Q: A tryptophan sits in a loop at this site on the target, an antibiotic biosynthesis monooxygenase from the Terrabacteria group.

The target's sequence is MILVRTWFRTKWGAASTVVELLKGISTTLEAARRARIYTDLSGELFTVTWETEWPSLAAYEAAFEEIRQGDEYRELMTEIVDLVQTGGREYLLQRWPEG

The starting minibinder, 84 residues long, is NISVSELRQMMANARRQLKENQGRLLDDEAVRDELVGFFDDLRGLTDDPDLKAMVDRSEAEVLADLDAILARIAAAGGDPAALN

Co-folded model of the target and the binder:
């Protein structure tokens, strides 16, 4: 099981908009089980963290390859670029529980 | 239930980070709405009315700091980056 964590440090005031944009993408990724969107109570405030679970990196890449070809994704990424200061993506291997 | 110490650290962190981010605000009303929402979330971490009152006071302090920052931005020509 692979967790893909994408995080955006937003401009202050932009976090709610970024959350809504990610909800839209998350519904398109119906095969991505247990998608979660978080904002911080501590640490770097108004960072939006998006977590999705995948059986493998290949499954993640296949799902996003199709989405990246679409106009909807391109429009959303154009909006996000103006709302965030920086961001990152992390790939985490689940060690426990197994399965 | 959150401890008094943990709640104080979260409130102090928010106040410090507002100052650190004063040059990177998107929009006055949006920032205010998101800060109000953040303090609503903190207030929801406890059922203790004394801790809720502490959050209320911190919120008032942080929103007053925001007002002062917005006034400085306006005096500098309206670009938050001028405060960096």
């Amino acid at each position: 099981m692979i967790l893909v964590r994408t995080w955006f440090r937003t401009k202050w005031g932009a976090a709610s908009t970024v959350v809504e944009l990610l909800k839209g993408i998350s519904t398109t990724l119906e095969a991505a089980r247990r998608a979660r969107i978080y904002t911080d109570l501590s640490g770097e405030l108004f960072t939006v963290t998006w977590e999705t679970e995948w059986p493998s990196l290949a499954a993640y890449e296949a799902a996003f390859e199709e989405i990246r070809q679409g106009d909807e994704y391109r429009e959303l990424m154009t909006e996000i670029v103006d709302l965030v200061q920086t961001g990152g993506r992390e790939y985490l291997l689940q060690r426990w529980p197994e399965g | 239930n959150i401890s008094v110490s943990e709640l104080r650290q979260m409130m102090a962190n928010a106040r410090r980070q507002l100052k650190e981010n004063q040059g990177r605000l998107l929009d006055d009303e949006a920032v205010r709405d998101e800060l109000v929402g953040f303090f609503d979330d903190l207030r929801g971490l406890t059922d203790d009315p004394d801790l809720k009152a502490m959050v209320d006071r911190s919120e008032a302090e942080v929103l007053a700091d925001l007002d002062a920052i917005l006034a400085r931005i306006a005096a500098a020509g309206g670009d938050p980056a001028a405060l960096n």

How do they meet?

A: Target Trp12 lies among the binder's first two helices and their connecting loop. The binder also touches target Gly13 through Ser16, where a helix begins, and a second loop containing target Leu41, Leu45 and Phe46. All structures and binding effects here are computed, and would need experiments to confirm them.

Q: Would tyrosine in place of the binder's Val31 hurt how it sticks to the target?

A: Yes, it's predicted to hurt badly. Val31, on the second helix, rests against target Trp12, and the mutant has no reliable bound arrangement. The large ring probably doesn't fit there.

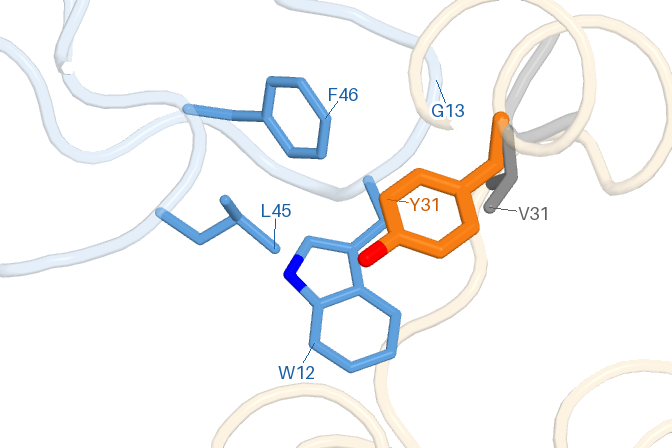
Tyrosine (orange) in place of binder Val31 (gray), with target Trp12, Gly13, Leu45 and Phe46 in blue. Here and below, any dashes link polar atoms that lie close in one sampled model; the text counts only contacts that most of the models share.

Q: Would threonine in place of Ala30 be worth keeping?

A: No, predicted binding declines. Either residue touches target Gly13 from the second helix, but the mutant loses the backbone hydrogen bond between binder Arg24 and target Trp12. A branched side chain may disturb this close approach.

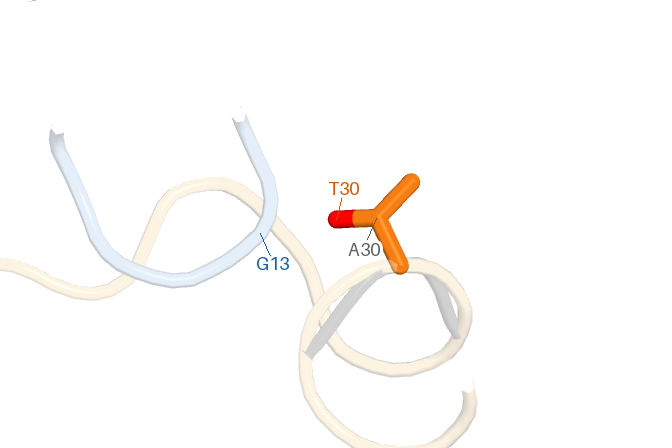
Threonine in place of binder Ala30, with target Gly13.

Q: Is valine in place of Gln17, together with arginine in place of Glu34, deleterious to binding?

A: Yes, severely so in the prediction, which yields no convincing complex. Gln17, on the first helix, hydrogen-bonds to the backbone of target Gly43 and Leu45. Glu34, on the second, bonds to the backbone of target Gly13, Ala15 and Ser16, and to that serine's side chain. Either replacement could be responsible.

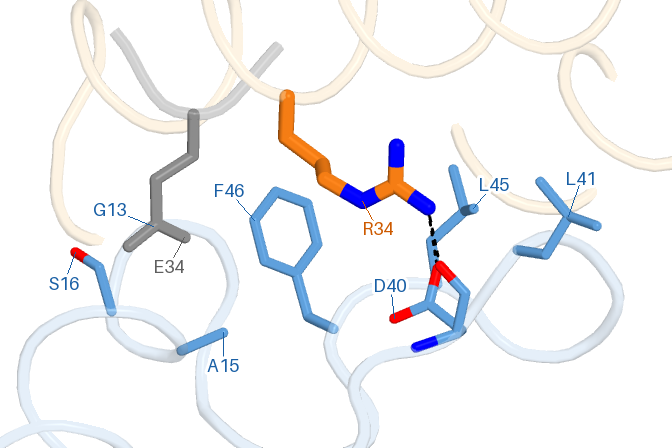
Arginine in place of binder Glu34, with target residues including Gly13, Ala15 and Ser16.

Q: Would methionine in place of the binder's Ala14 hurt?

A: Yes, it should hurt greatly. This first-helix alanine only grazes target Trp12 and Leu45, yet the mutant cannot be placed with confidence. There may be room for only a small side chain.

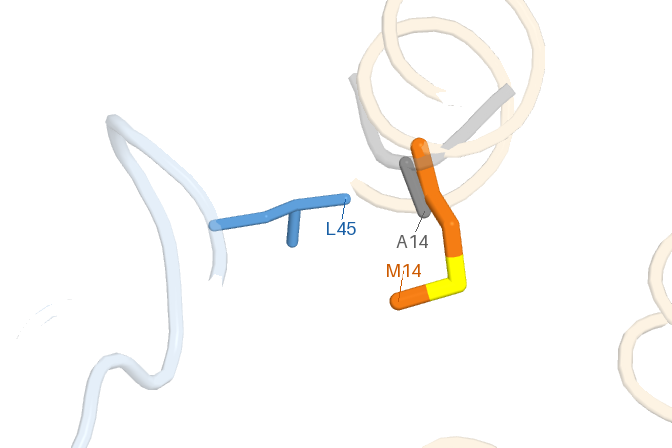
Methionine in place of binder Ala14, with target Leu45.

Q: Is tyrosine in place of Gln17 worth adopting?

A: No, modelled binding falls sharply, leaving no dependable pose. Besides bonding to the target's backbone, the glutamine fits against target Trp12, Glu44 and Leu45. A rigid ring probably cannot reproduce that arrangement.

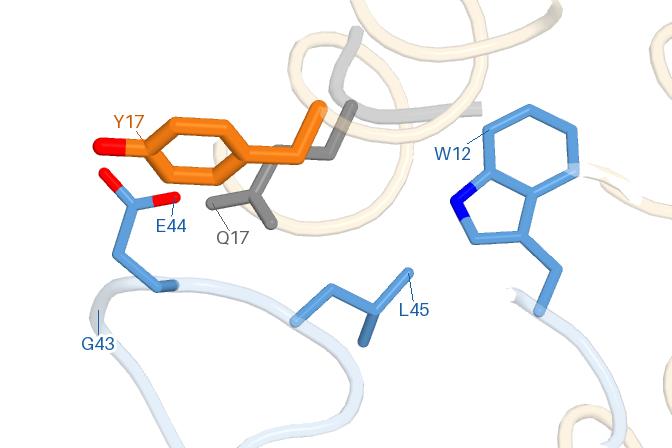
Tyrosine in place of binder Gln17, with target Trp12, Gly43, Glu44 and Leu45.

Q: Is methionine in place of Leu18 deleterious?

A: Yes, it's predicted to be. Both side chains reach target Trp12 from the first helix, and binder Ala14 even gains contact with target Leu45, so the contacts don't explain the decline.

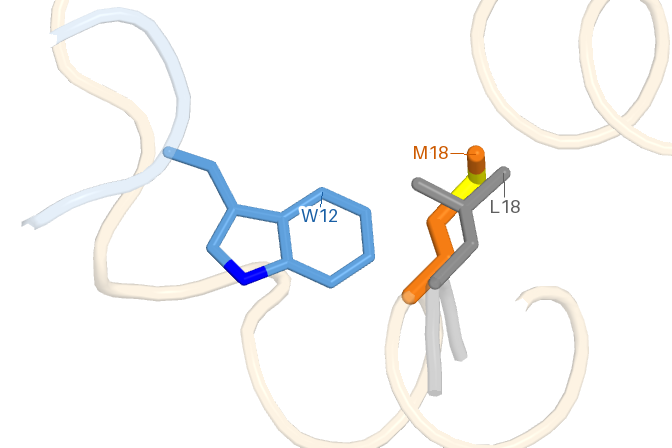
Methionine in place of binder Leu18, with target Trp12.

Q: Would tyrosine in place of Arg24, plus leucine in place of Glu34, weaken the binder's hold?

A: Yes, a large loss is expected, and no clear binding mode emerges. Arg24, in the loop, normally bonds to target Gln85 and the backbone of Trp12. Leucine cannot make Glu34's side-chain hydrogen bonds, though the edits' effects can't be separated.

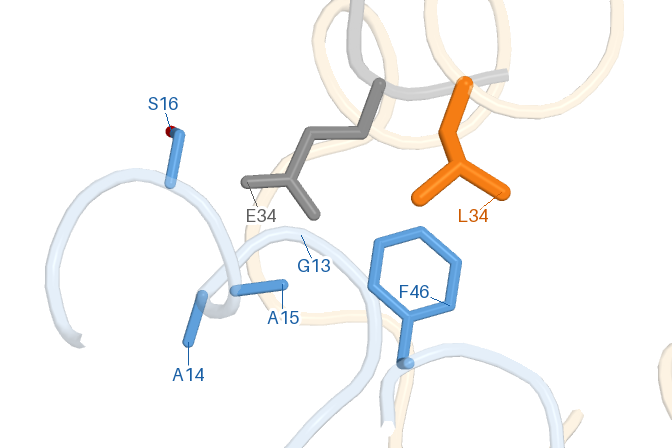
Leucine in place of binder Glu34, with target Gly13 through Ser16 and Phe46.

Q: Would serine in place of Met10 be worth keeping?

A: No, computed binding declines. The methionine, on the first helix, leans on target Leu41, whereas serine hydrogen-bonds to that residue's backbone. The bond apparently doesn't repay the lost hydrophobic contact.

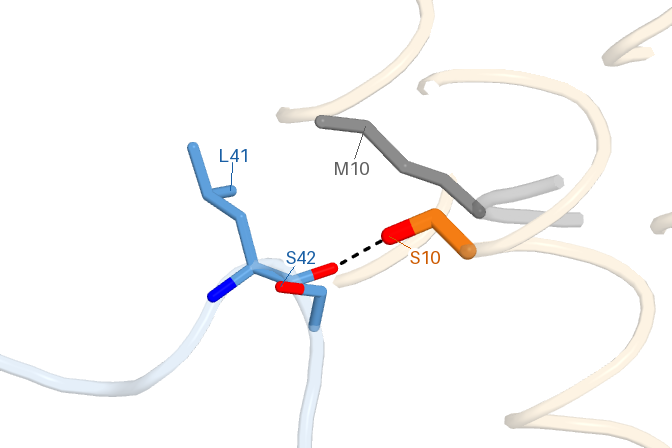
Serine in place of binder Met10, with target Leu41 and Ser42.

Q: Is asparagine in place of Gln17 deleterious?

A: Yes, according to the prediction. It keeps the bonds to the backbone of target Gly43 and Leu45 but stops touching target Glu44, which now has binder Glu20 nearby. The shorter amide may shift the binder enough to bring those negative charges together. Binder Leu26 also leaves target Gly13, while binder Asn13 meets target Ser42.

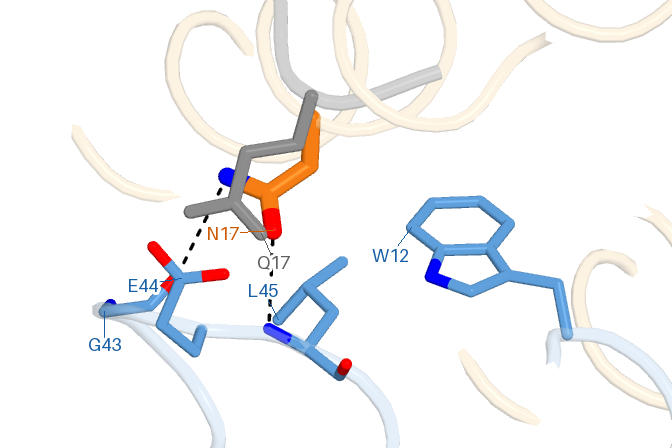
Asparagine in place of binder Gln17, with target Trp12, Gly43, Glu44 and Leu45.

Q: Would valine in place of binder Ala14, with leucine in place of Glu34, hurt?

A: Yes, it's predicted to hurt a great deal, with no trustworthy complex. Valine may crowd the alanine's space, and leucine gives up the glutamate's hydrogen bonds, but neither can be blamed alone.

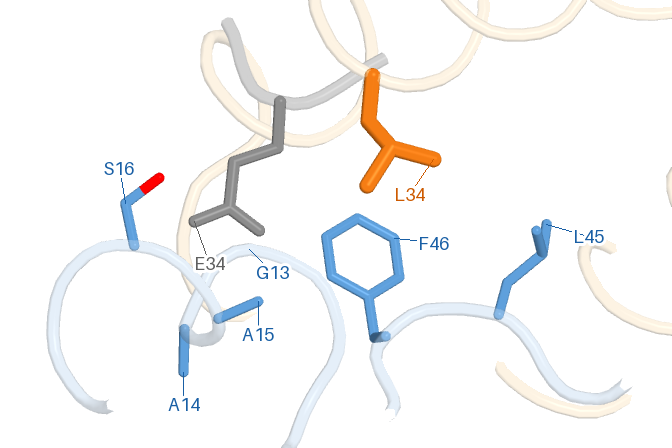
Leucine in place of binder Glu34, with target Gly13 through Ser16, Leu45 and Phe46.

Q: Is lysine in place of binder Ala14 worth adopting?

A: No, expected binding drops steeply, and the mutant finds no settled position. As with methionine, a long side chain probably lacks room beside target Trp12 and Leu45, and this one also brings a charge.

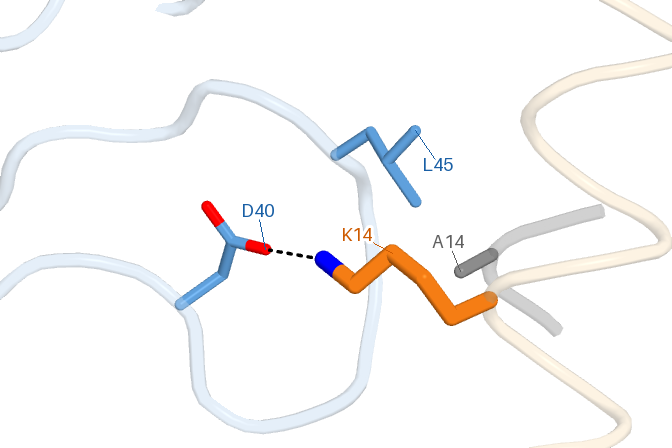
Lysine in place of binder Ala14, with target Asp40 and Leu45.

Q: Is histidine in place of Arg24 deleterious?

A: No, it's predicted to be advantageous, and this mutant becomes the baseline. Histidine keeps the backbone bond to target Trp12 and still lies against target Gln85, though without arginine's hydrogen bond to it. A compact ring may suit the loop, but the contacts alone don't explain the gain.

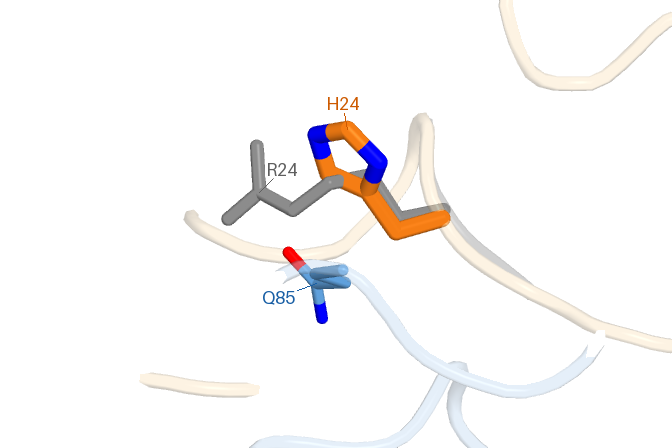
Histidine in place of binder Arg24, with target Gln85.

Q: Would lysine in place of Glu34 hurt this baseline?

A: Yes, it should hurt badly. Lysine forms a salt bridge with target Asp40 but abandons target Gly13, Ala15 and Ser16, and binder Leu26 loses much of its packing. New contacts from binder Asn21 and Asp27 don't make up for that. Glutamate probably caps the exposed backbone NH groups at the start of the target's helix, which a positive side chain cannot do.

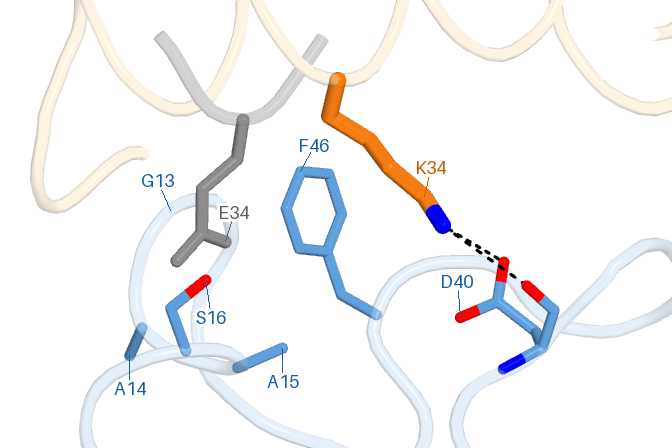
Lysine in place of binder Glu34, with target Gly13 through Ser16, Asp40 and Phe46.

Q: Would asparagine in place of Leu26 be worth keeping?

A: Not especially; predicted binding barely changes, so the baseline stays. This loop leucine touches target Lys11, Gly13, Ala14 and Leu83 and shares a backbone bond with Trp12. Asparagine makes no lasting contact, binder His24 loses its hold on the target, and binder Asn21 loses a bond to target Gln85. Binder Ala14 gains target Leu45, but that hardly explains the tolerance.

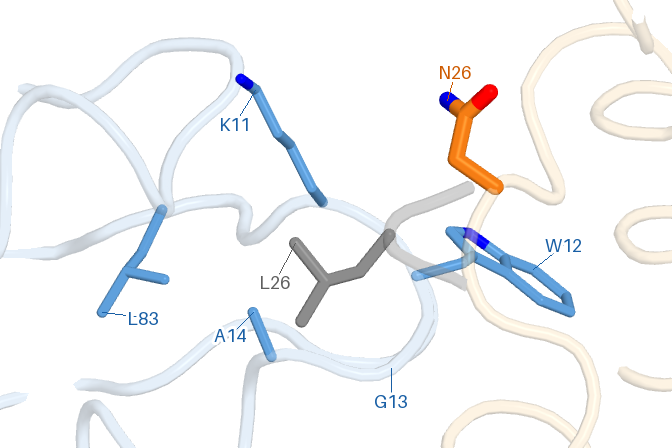
Asparagine in place of binder Leu26, with target Lys11 through Ala14 and Leu83.

Q: Is glutamate in place of Leu26, combined with valine in place of Glu34, deleterious?

A: Yes, the computed penalty is large, and the binder's placement becomes uncertain. Valine cannot cap a helix with its side chain, and glutamate puts a charge where leucine packs. Either or both could matter.

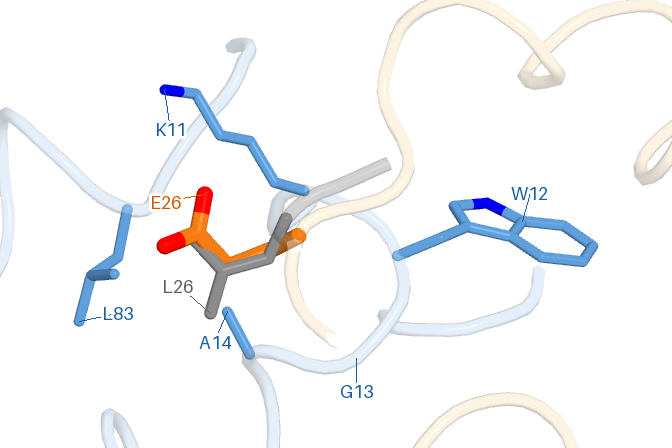
Glutamate in place of binder Leu26, with target Lys11 through Ala14 and Leu83.

Q: Would tryptophan in place of Leu25 hurt?

A: Yes, it's predicted to. This loop position still touches target Trp12, and binder Phe38 gains target Phe46, but binder Asn21 loses its bond to target Gln85 and binder Leu26 parts from target Leu83. The extra bulk may distort the fit around Trp12.

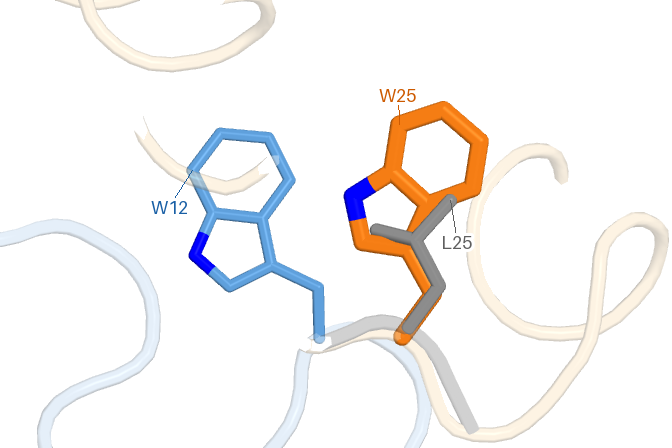
Tryptophan in place of binder Leu25, with target Trp12.

Q: Would leucine in place of Met11, together with tyrosine in place of Phe38, be worth keeping?

A: Yes, predicted binding improves, and both edits join the baseline. Tyrosine, on the second helix, preserves phenylalanine's packing against target Leu41 and Leu45 and adds a hydrogen bond to the Leu41 backbone. Position 11, on the first helix, has no consistent target contact either way. The new bond is a plausible cause, but leucine could contribute through the binder's fold.

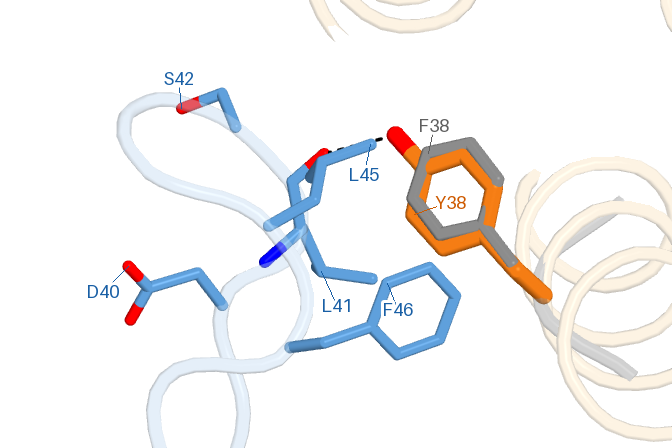
Tyrosine in place of binder Phe38, with target residues including Leu41, Leu45 and Phe46.

Q: Is alanine in place of Ser5 deleterious?

A: No, it's modelled as neutral, and isn't carried forward. Neither residue engages the target from this early part of the first helix, which probably explains the indifference.

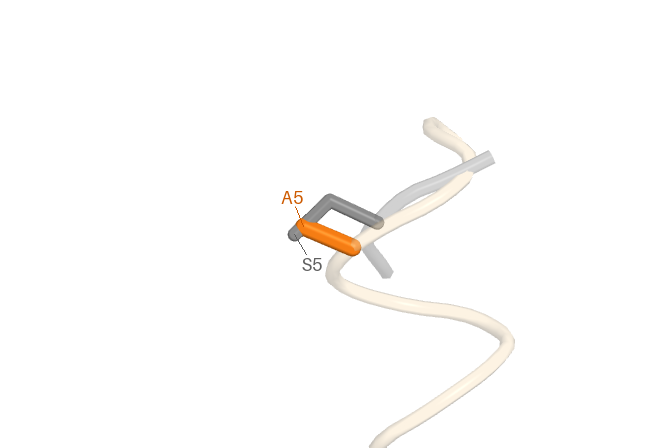
Alanine in place of binder Ser5, with no target residue close enough to draw.

Q: Would asparagine in place of Leu26, along with threonine in place of Val31, hurt?

A: Yes, weaker binding is expected. Asparagine keeps the backbone bond to target Trp12 but loses target Lys11 and Leu83. Threonine still touches Trp12 and adds a bond to its backbone, while binder Gln17 loses its bond to target Gly43 and gains packing on target Leu45. The asparagine's neutrality alone casts suspicion on threonine, although that comparison uses a different baseline.

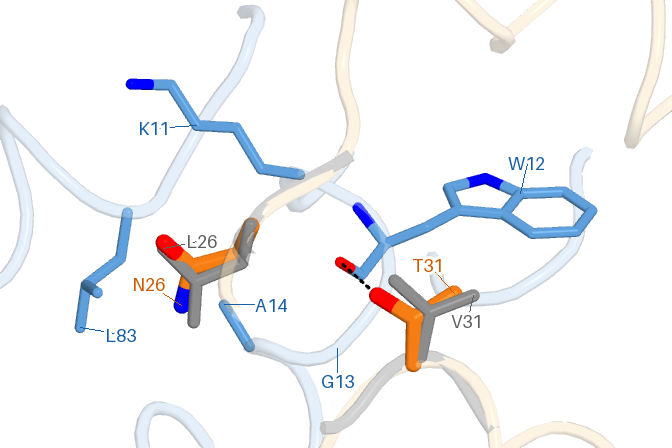
Asparagine and threonine in place of binder Leu26 and Val31, with target Lys11 through Ala14 and Leu83.

Q: Which design comes out best overall?

A: The one with histidine in place of Arg24, leucine in place of Met11 and tyrosine in place of Phe38. It is predicted to bind far better than the starting design, with a confidently modelled interface.

Its sequence is NISVSELRQMLANARRQLKENQGHLLDDEAVRDELVGYFDDLRGLTDDPDLKAMVDRSEAEVLADLDAILARIAAAGGDPAALN

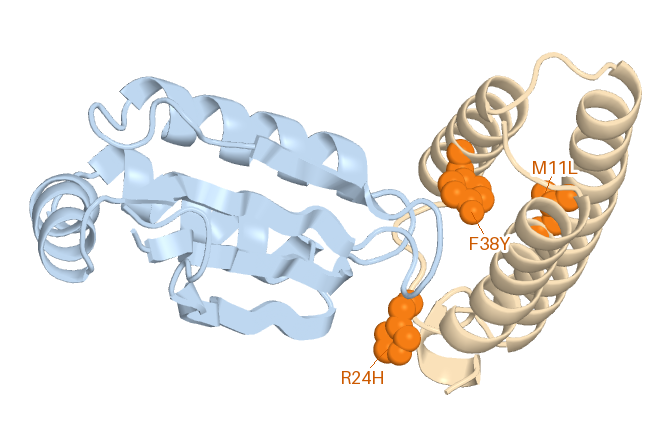
The whole final complex, with the target pale blue, the binder pale orange and the changed side chains as orange spheres.

Q: What does this target want from a binder?

A: The predictions favor a snug, largely hydrophobic enclosure for target Trp12, built from binder Leu18, Leu25, Val31 and Leu35, with hydrogen bonds from Asn21 and the loop's backbone. They also favor polar groups that reach the target's backbone: glutamine at binder position 17, and glutamate at 34 to cap the helix. Against target Leu41 they prefer methionine to serine at binder position 10, and favor tyrosine at 38, at least when paired with leucine at 11. In the binder's loop, histidine is preferred to arginine at 24, while 26 can tolerate asparagine as a lone edit.

They argue against enlarging binder Ala14, Leu25, Ala30 or Val31, exchanging Leu18 for methionine, shortening or bulking up Gln17, and reversing the charge of Glu34.